User: What is the target, and where does the binder sit on it?

Model: It is a PemK/MazF family toxin from a type II toxin-antitoxin system of Campylobacter upsaliensis. The binder, a nanobody, lies across strands and adjoining loops that mix hydrophobic side chains with polar, often basic ones. All structures and outcomes here come from computation, not measurement.

User: These are the starting sequences.

Target: MILTRQGEIWLVNFYPSVGSEIQKLRPAVIVDDDSLATKMQNIRFIIPITSWRDKFDKHKAFIKIDSNQANGLSNTSAFSIKQAKYASLTRFHKKIGFVEQDLIIKLHERFIYFLNPYLKIVDSRFN

Nanobody: DVQLQASGGGSVQAGGSLRLSCVASQNISSFWYMGWYRQVPGSQRERVALILGRVTDYAGSVEGRFTISRDNAKNSIYLQMNNLKPEDSAVYYCRASDDGDYWGQGTQVTVSS

Folding the sequences together gives this model.
Amino acid sequence: MILTRQGEIWLVNFYPSVGSEIQKLRPAVIVDDDSLATKMQNIRFIIPITSWRDKFDKHKAFIKIDSNQANGLSNTSAFSIKQAKYASLTRFHKKIGFVEQDLIIKLHERFIYFLNPYLKIVDSRFN
Amino acid sequence: DVQLQASGGGSVQAGGSLRLSCVASQNISSFWYMGWYRQVPGSQRERVALILGRVTDYAGSVEGRFTISRDNAKNSIYLQMNNLKPEDSAVYYCRASDDGDYWGQGTQVTVSS
């Protein structure tokens, strides 16, 4: 059983075939709460990461992230918010880095925007 | 329109070494990862080694003997293969992946006992 934490970036297998030698691996960030995740579920909620493209600028479905040593990304990238999904831990291949909590909060806010743009996240650190 | 050119294959005696090269037609920092795969006739293509940023990953059968590396200035990745065994004989393919998925033409490695 692999240990996973919110904010970690993993290479995740998005290919439908189980047991295939040719897997389509994509980077993705874990965004669900660690305390609510249970070993009996064996799933985590992830947001896939793609290479940055200029057409993503000002597009609400994408959040830009520059590569650095902590996140392990090769290039300037984008979180693809509308492709968020649950994935089985059996699809998690290798951890490559992590992102900080402030970015995770931004990802949560943007995901909530697509579910219901009238909802407001209140950050208790600033009440 | 991404092109990958693999080279460096050949014939070698068991215990020998070879170095494979793969040159990309674009800046390799734009890919999520690159890597080497191999295929023997009648089998599926299998992962040998991957490189993404500072992270490398190896198949268990080659760990400790093979080393993947990257040279961004030359838009190239390499596979140093040491202590080669007859079971390493295969066609080796270079792969680069982002939203798309790109493969080189392959280079033959033959290891004689």
């Amino acid at each position: 059983m692999i240990l996973t934490r919110q904010g970690e970036i993993w290479l995740v297998n998005f290919y439908p075939s189980v047991g295939s030698e040719i897997q389509k691996l994509r980077p993705a960030v874990i965004v669900d709460d660690d305390s609510l995740a249970t070993k009996m579920q064996n799933i985590r909620f992830i947001i896939p990461i793609t290479s940055w493209r200029d057409k993503f600028d000002k597009h609400k479905a994408f959040i830009k992230i520059d590569s650095n040593q902590a996140n392990g990304l090769s290039n300037t990238s984008a979180f693809s918010i509308k492709q968020a999904k649950y994935a089985s831990l059996t699809r998690f291949h290798k951890k490559i880095g992590f992102v900080e909590q402030d970015l995770i909060i931004k990802l949560h806010e943007r995901f909530i925007y697509f579910l219901n743009p009238y909802l407001k996240i209140v950050d208790s650190r600033f009440n | 329109d991404v092109q990958l050119q693999a080279s460096g294959g050949g014939s070698v005696q068991a215990g020998g070494s070879l170095r494979l090269s793969c040159v990309a037609s674009q800046n390799i920092s734009s890919f999520w990862y690159m890597g080497w795969y191999r295929q023997v006739p009648g089998s599926q293509r299998e992962r040998v080694a991957l490189i993404l940023g500072r992270v490398t990953d190896y198949a268990g059968s080659v760990e400790g003997r093979f080393t993947i590396s990257r040279d961004n200035a030359k838009n190239s990745i390499y596979l140093q293969m040491n202590n080669l065994k007859p079971e390493d004989s295969a066609v080796y393919y270079c792969r680069a992946s982002d939203d798309g998925d790109y493969w080189g033409q392959g280079t033959q490695v033959t290891v004689s006992s």

Numbering runs sequentially along each chain, with no antibody scheme. Each mutant is compared with the baseline, the best design so far. Does D98Y, in CDR3, improve predicted affinity?

Model: No, predicted affinity drops sharply. The binder's Asp98 hydrogen-bonds through its backbone to the target's Lys24. With tyrosine, the complex cannot be modelled reliably, so the cause is uncertain, though the loop may not tolerate a bulky ring here.

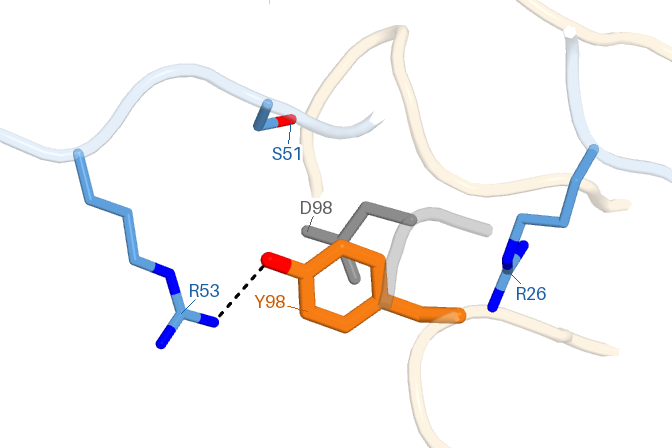
D98Y near the target's Arg26, Ser51 and Arg53, with the old side chain gray, the new one orange and target residues blue. Only one of the repeated predictions is pictured each time, with dashes for its possible hydrogen bonds; the text counts only contacts that most of the models share.

User: Verdict on D99W, next door?

Model: Detrimental, as predicted. Asp99 hydrogen-bonds to the target's Thr50 and forms a salt bridge with its Arg53. The mutant has no dependable placement, but tryptophan cannot supply that negative charge, which plausibly matters.

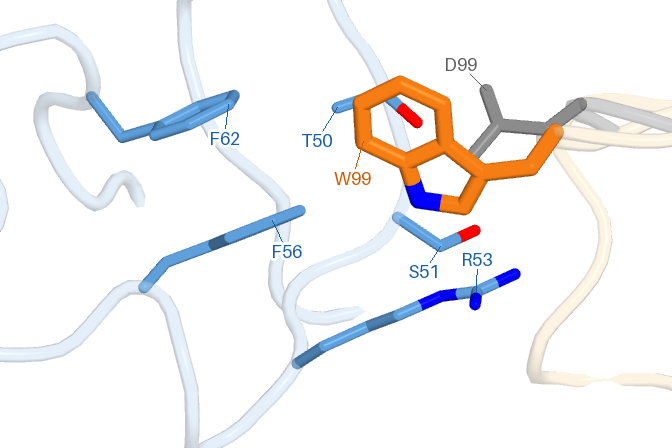
D99W with the target's Thr50, Ser51, Arg53, Phe56 and Phe62.

User: How should L52G, in CDR2, rank against the baseline?

Model: Below it in predicted binding. Leu52 rests against the target's hydrophobic Leu11 and Ile96, and with glycine the binding arrangement becomes uncertain. Removing the side chain may both uncover that patch and loosen the loop.

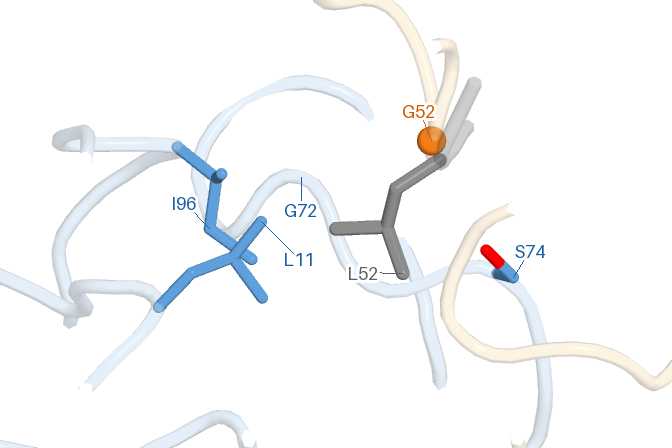
L52G with the target's Leu11, Gly72, Ser74 and Ile96.

User: Does D57Y, also in CDR2, disrupt association?

Model: Yes, predicted association is severely disrupted. Asp57 lies against the target's His93 and Lys94, hydrogen-bonding to the first and forming a salt bridge with the second. Tyrosine yields no trustworthy model, and I suspect both its bulk and its missing charge.

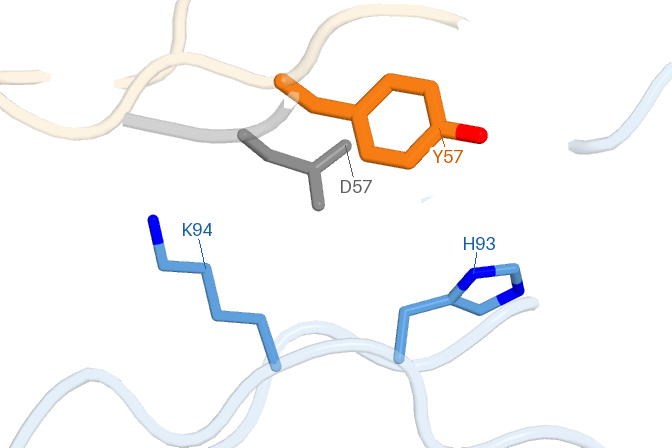
D57Y beside the target's His93 and Lys94.

User: Does L52A improve affinity?

Model: Yes, predicted affinity improves, and this becomes the baseline. Alanine only grazes the target's Leu11 and Ile96, but the binder's Leu50 now meets Leu11 and its Arg47 hydrogen-bonds to His93. Backbone hydrogen bonds from the binder's Ser29, Ser30 and Thr56 to the target's Asn75, Ser51 and Lys94, respectively, disappear. The smaller side chain seems to let the nanobody settle differently, while retaining a methyl group that glycine lacks.

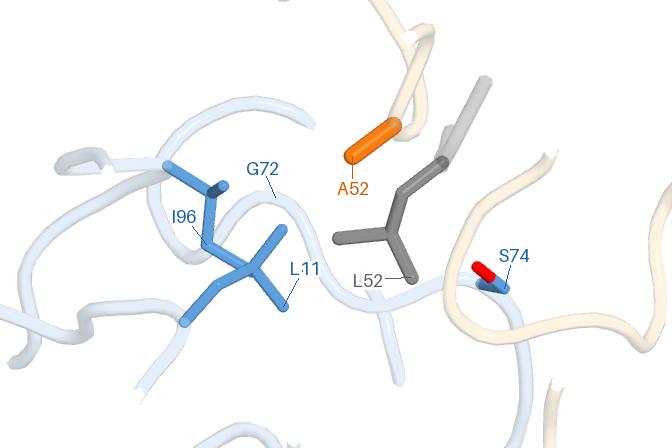
L52A with the target's Leu11, Gly72, Ser74 and Ile96.

User: What is the verdict on V55T, in the same loop?

Model: Beneficial in the prediction, so it joins L52A in the baseline. Like valine, threonine sits against the target's Lys94 and Ile96. Farther away, the binder's Gly100 picks up a backbone hydrogen bond to Lys24. Threonine keeps valine's branched shape and adds a hydroxyl that may suit a partly exposed spot, though its own contacts do not explain the gain.

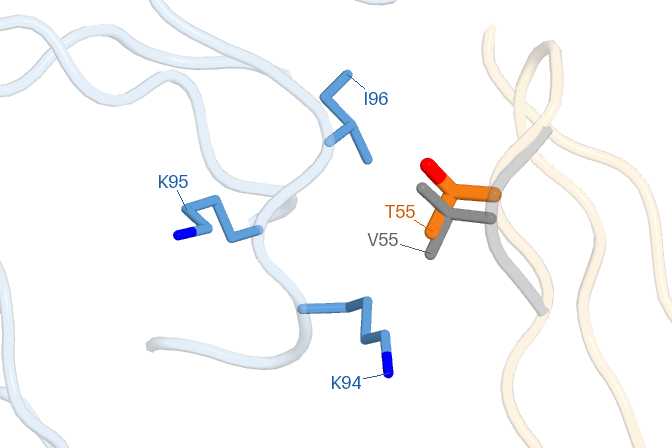
V55T beside the target's Lys94, Lys95 and Ile96.

User: Where does D99E rank?

Model: About level with the baseline in predicted binding, so Asp99 stays. Glutamate preserves the hydrogen bonds to the target's Lys24 and Thr50 and the salt bridge to Arg53. It adds a hydrogen bond to the Ser51 backbone, while the binder's Arg47 loses its bond to His93. Either acid appears to serve here.

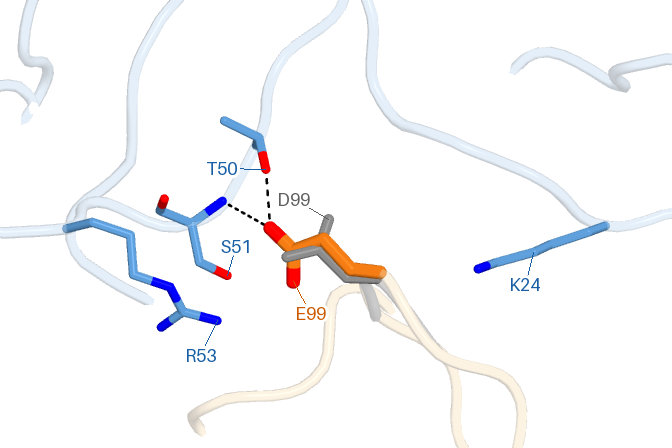
D99E with the target's Lys24, Thr50, Ser51 and Arg53.

User: Does R95S, in CDR3, disrupt association?

Model: Yes, the prediction is far worse. The binder's Arg95 hydrogen-bonds to the backbone of the target's Gln23. Serine is probably too short to span that gap, although the mutant's position on the target is too uncertain to confirm this.

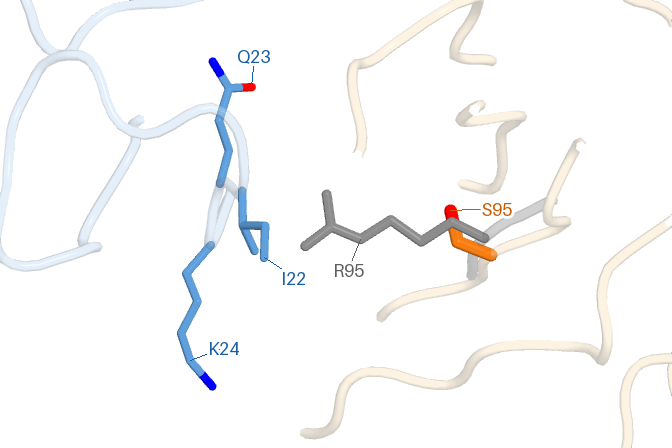
R95S near the target's Ile22, Gln23 and Lys24.

User: Is affinity any higher with D57I?

Model: No, predicted affinity falls steeply. Isoleucine still touches the target's Lys94 but forms neither the salt bridge nor the hydrogen bond to His93. The binder's Arg47 and Leu50 also lose their packing against His93 and Leu11. Nonpolar contact seems a poor substitute for the carboxylate's interactions.

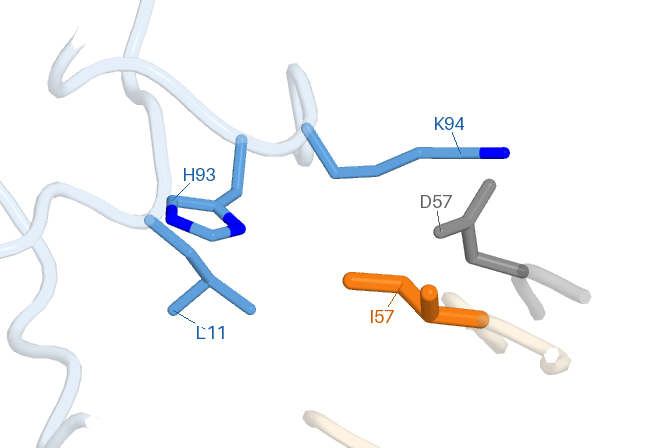
D57I with the target's Leu11, His93 and Lys94.

User: Your verdict on T55I?

Model: Predicted to be detrimental. Isoleucine meets the same target residues as threonine, Lys94 and Ile96, so the contacts offer no explanation. As with valine, the absence of a hydroxyl may count against it, and it is also larger.

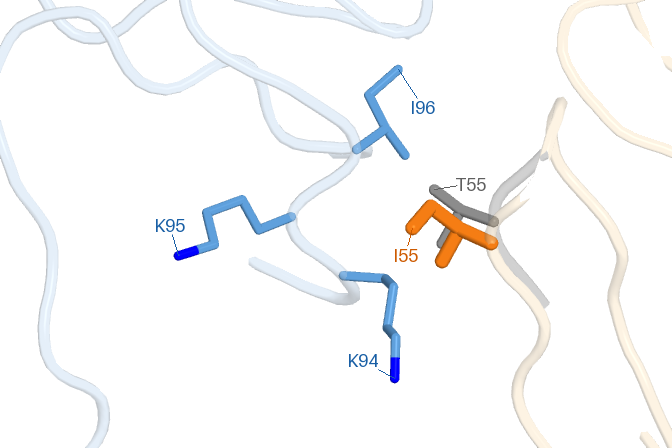
T55I beside the target's Lys94, Lys95 and Ile96.

User: How does A52F compare with the baseline?

Model: It falls far below in predicted binding. Phenylalanine restores packing against the target's Leu11 and Ile96, and the binder's Thr56 regains its backbone bond to Lys94. However, the Arg47 bond to His93 and the Leu50 contact with Leu11, both acquired with alanine, vanish. The ring may prop the surfaces apart, so filling a hydrophobic patch need not help.

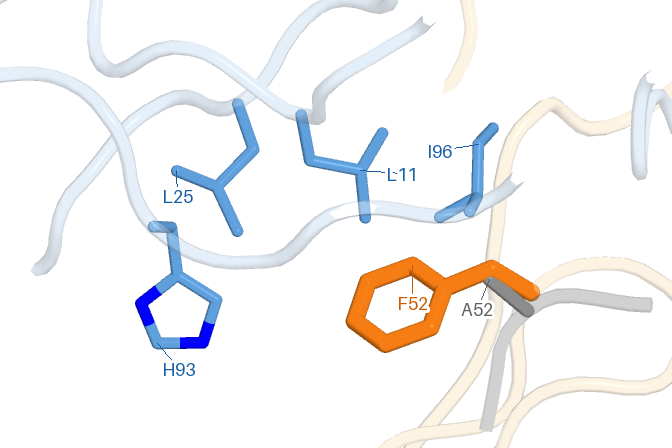
A52F with the target's Leu11, Leu25, His93 and Ile96.

User: Does S29F, in CDR1, interfere with association?

Model: Yes, association is predicted to weaken. Serine and phenylalanine both only brush the target's Ser74 and Asn75. The contacts leave the loss unexplained, though a hydrophobic ring has little to gain at this polar edge.

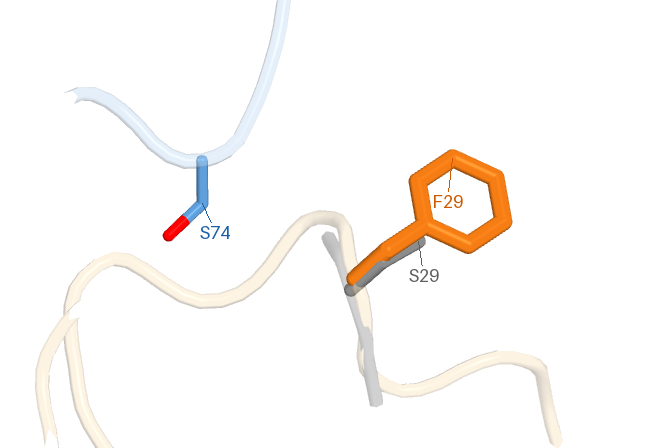
S29F near the target's Ser74.

User: Does D57E raise affinity?

Model: No, predicted affinity drops. Glutamate hydrogen-bonds to the target's His93 and lies against it, but loses both the packing and the salt bridge with Lys94. The charge is unchanged, so the extra methylene probably misplaces the carboxylate. The loss is still milder than with tyrosine or isoleucine.

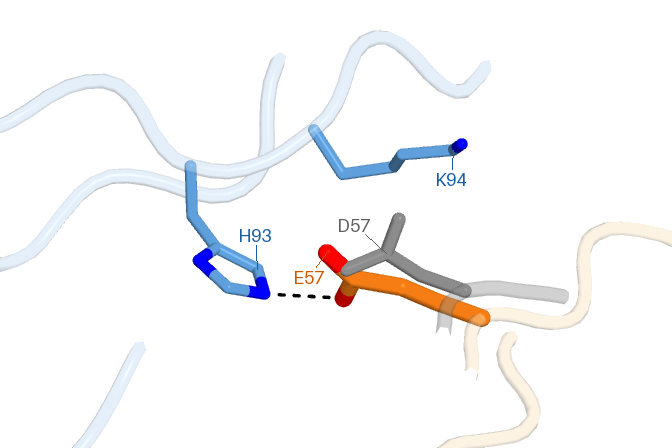
D57E beside the target's His93 and Lys94.

User: Verdict on D98N?

Model: Beneficial by prediction, making the baseline L52A/V55T/D98N. Asparagine keeps the backbone hydrogen bond to the target's Lys24, while the binder's Gly100 loses its own, so the contacts do not account for the improvement. Asp98 has no salt bridge to give up, and removing its charge may ease repulsion from neighbouring binder acids without adding tyrosine's bulk.

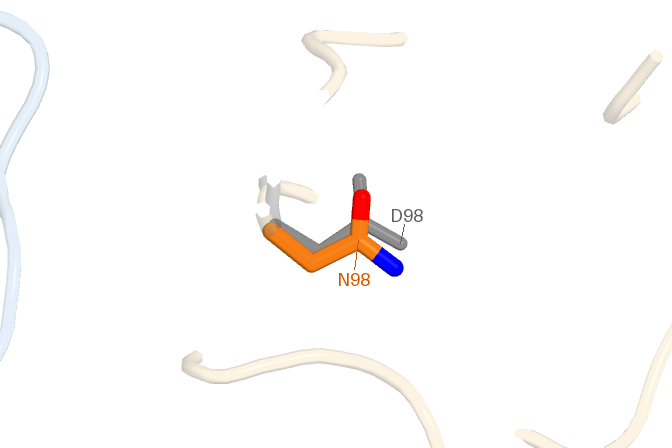
D98N, with no target residue close enough to be drawn.

User: Where would A52G rank?

Model: Far below the baseline in predicted binding. Alanine lightly touches the target's Leu11, Gly72 and Ile96, whereas glycine holds no stable contact. The binder's Tyr37, Arg47 and Leu50 also lose their interactions with Ile22, His93 and Leu11, respectively. This agrees with L52G and suggests that a single methyl group helps steady the loop or its fit.

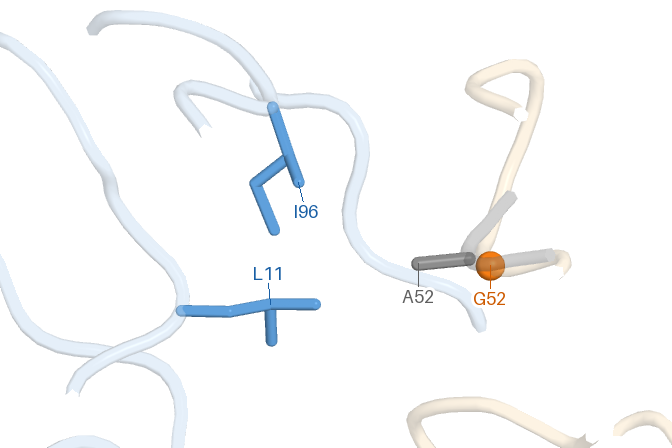
A52G with the target's Leu11 and Ile96.

User: Does S29N disrupt association?

Model: No, predicted association is essentially unaffected, and Ser29 stays. Where serine skims the target's Ser74 and Asn75, asparagine forms a backbone hydrogen bond to Asn75. An added bond at the rim apparently need not bring an overall gain.

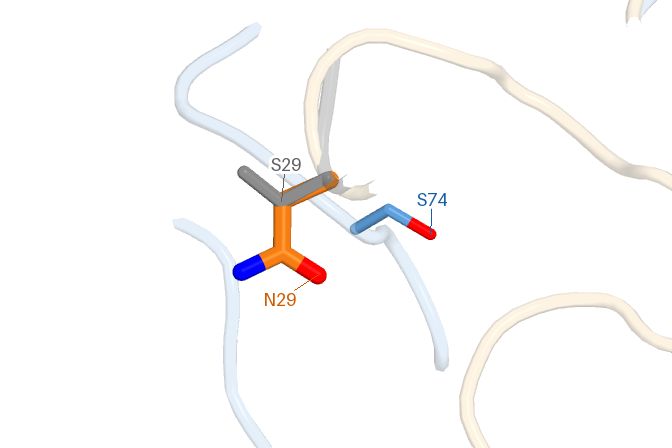
S29N near the target's Ser74.

User: Does T55R improve affinity?

Model: No, predicted affinity drops greatly. Arginine still lies against the target's Lys94 and Ile96. The binder's Ser29 and Thr56 gain backbone bonds to Ser74 and Lys94, but its Trp32 loses a hydrogen bond to Ser51. A long, positive side chain probably fits badly beside the target's lysines.

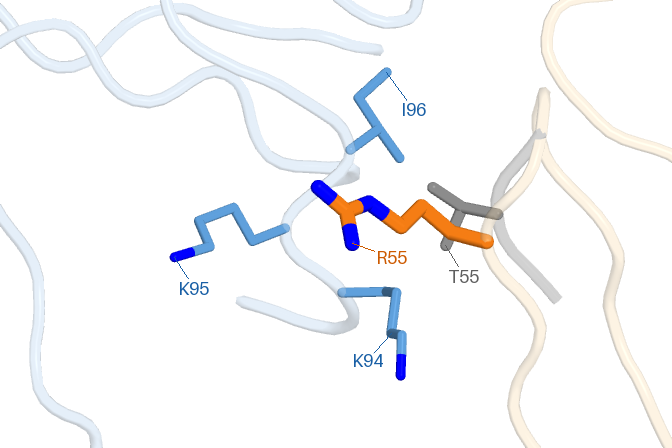
T55R beside the target's Lys94, Lys95 and Ile96.

User: And the verdict on G53Y, in CDR2?

Model: Neutral in the prediction, so Gly53 is retained. Glycine makes only glancing contact with the target's Gly72 and Ser74, while tyrosine settles against Gln69 and Gly72. The binder's Ser29 gains a backbone bond to Ser74, and Arg47 loses its bond to His93. There seems to be room for a ring, with gains and losses roughly cancelling.

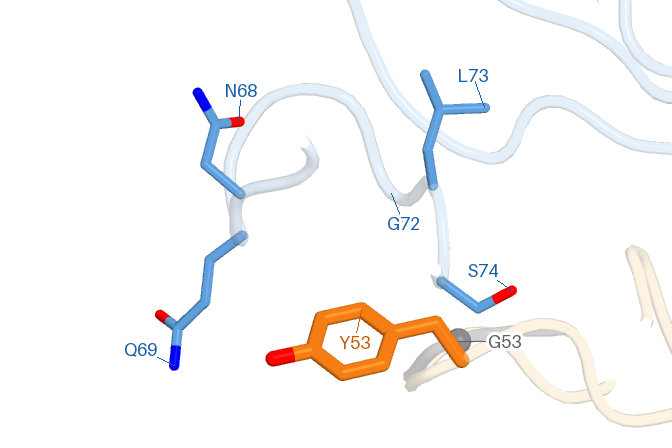
G53Y with the target's Asn68, Gln69, Gly72, Leu73 and Ser74.

User: How does G100D, in CDR3, rank?

Model: Below the baseline in predicted binding. Like glycine, aspartate scarcely reaches the target's Lys24, and no salt bridge forms. The binder's Gln44 gains a hydrogen bond to the Gly19 backbone, so lost contacts are not the explanation. Placing another acid between the binder's Asp99 and Asp101, or restricting a flexible turn, may be the cost.

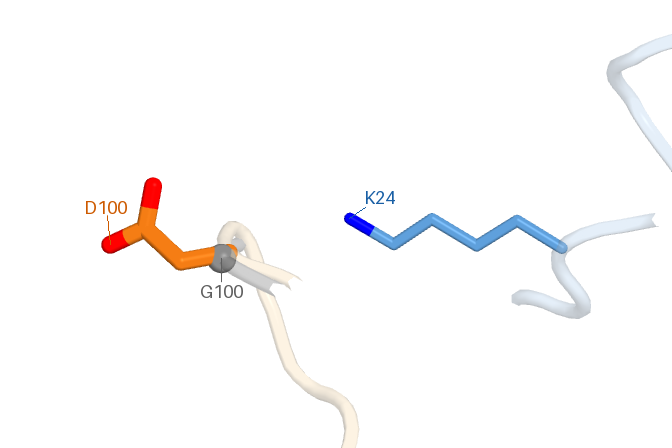
G100D near the target's Lys24.

User: Which design is best overall?

Model: L52A/V55T/D98N, which is predicted to bind far better than the starting nanobody and has a confidently modelled interface.

Final sequence: DVQLQASGGGSVQAGGSLRLSCVASQNISSFWYMGWYRQVPGSQRERVALIAGRTTDYAGSVEGRFTISRDNAKNSIYLQMNNLKPEDSAVYYCRASNDGDYWGQGTQVTVSS

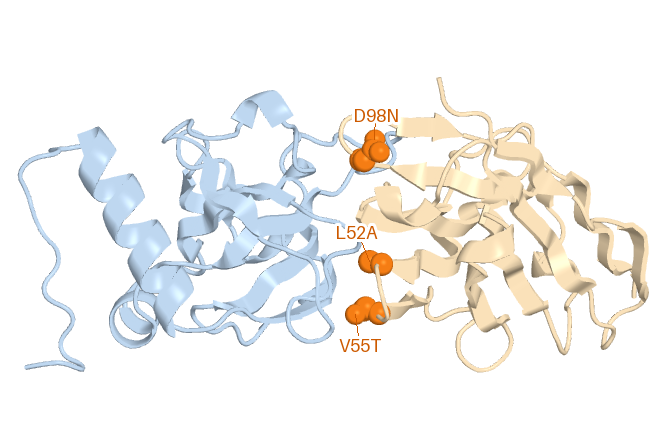
The whole final complex, with the target pale blue, the binder pale orange and the side chains that differ from the start as orange spheres.

User: So what does this target want from a binder?

Model: The predictions favor two acidic anchors. Binder position 57 does best with aspartate, which engages the target's His93 and Lys94 together. Position 99 accepts aspartate or glutamate against Thr50 and Arg53. They also favor keeping Arg95, which reaches the target's Gln23 backbone.

Around these, small side chains fare best: alanine at 52, by the target's Leu11 and Ile96, threonine at 55, against Lys94 and Ile96, and neutral asparagine at 98, whose backbone binds Lys24.

Other modelled contacts are untested by replacement. The binder's Trp32 lies on Arg26, Pro27 and Thr50, Tyr33 on Leu11 and Leu25, Leu50 on Leu11, and Arg47 on His93. Its framework residues Tyr37, Arg45 and Trp103 gather around the target's Ile22.

The predictions argue against glycine or bulk at 52, larger hydrophobic or positive side chains at 55, aromatic rings at 29, 57, 98 or 99, and an added acid at 100. They favor close fit and well-placed charges over simply adding contacts.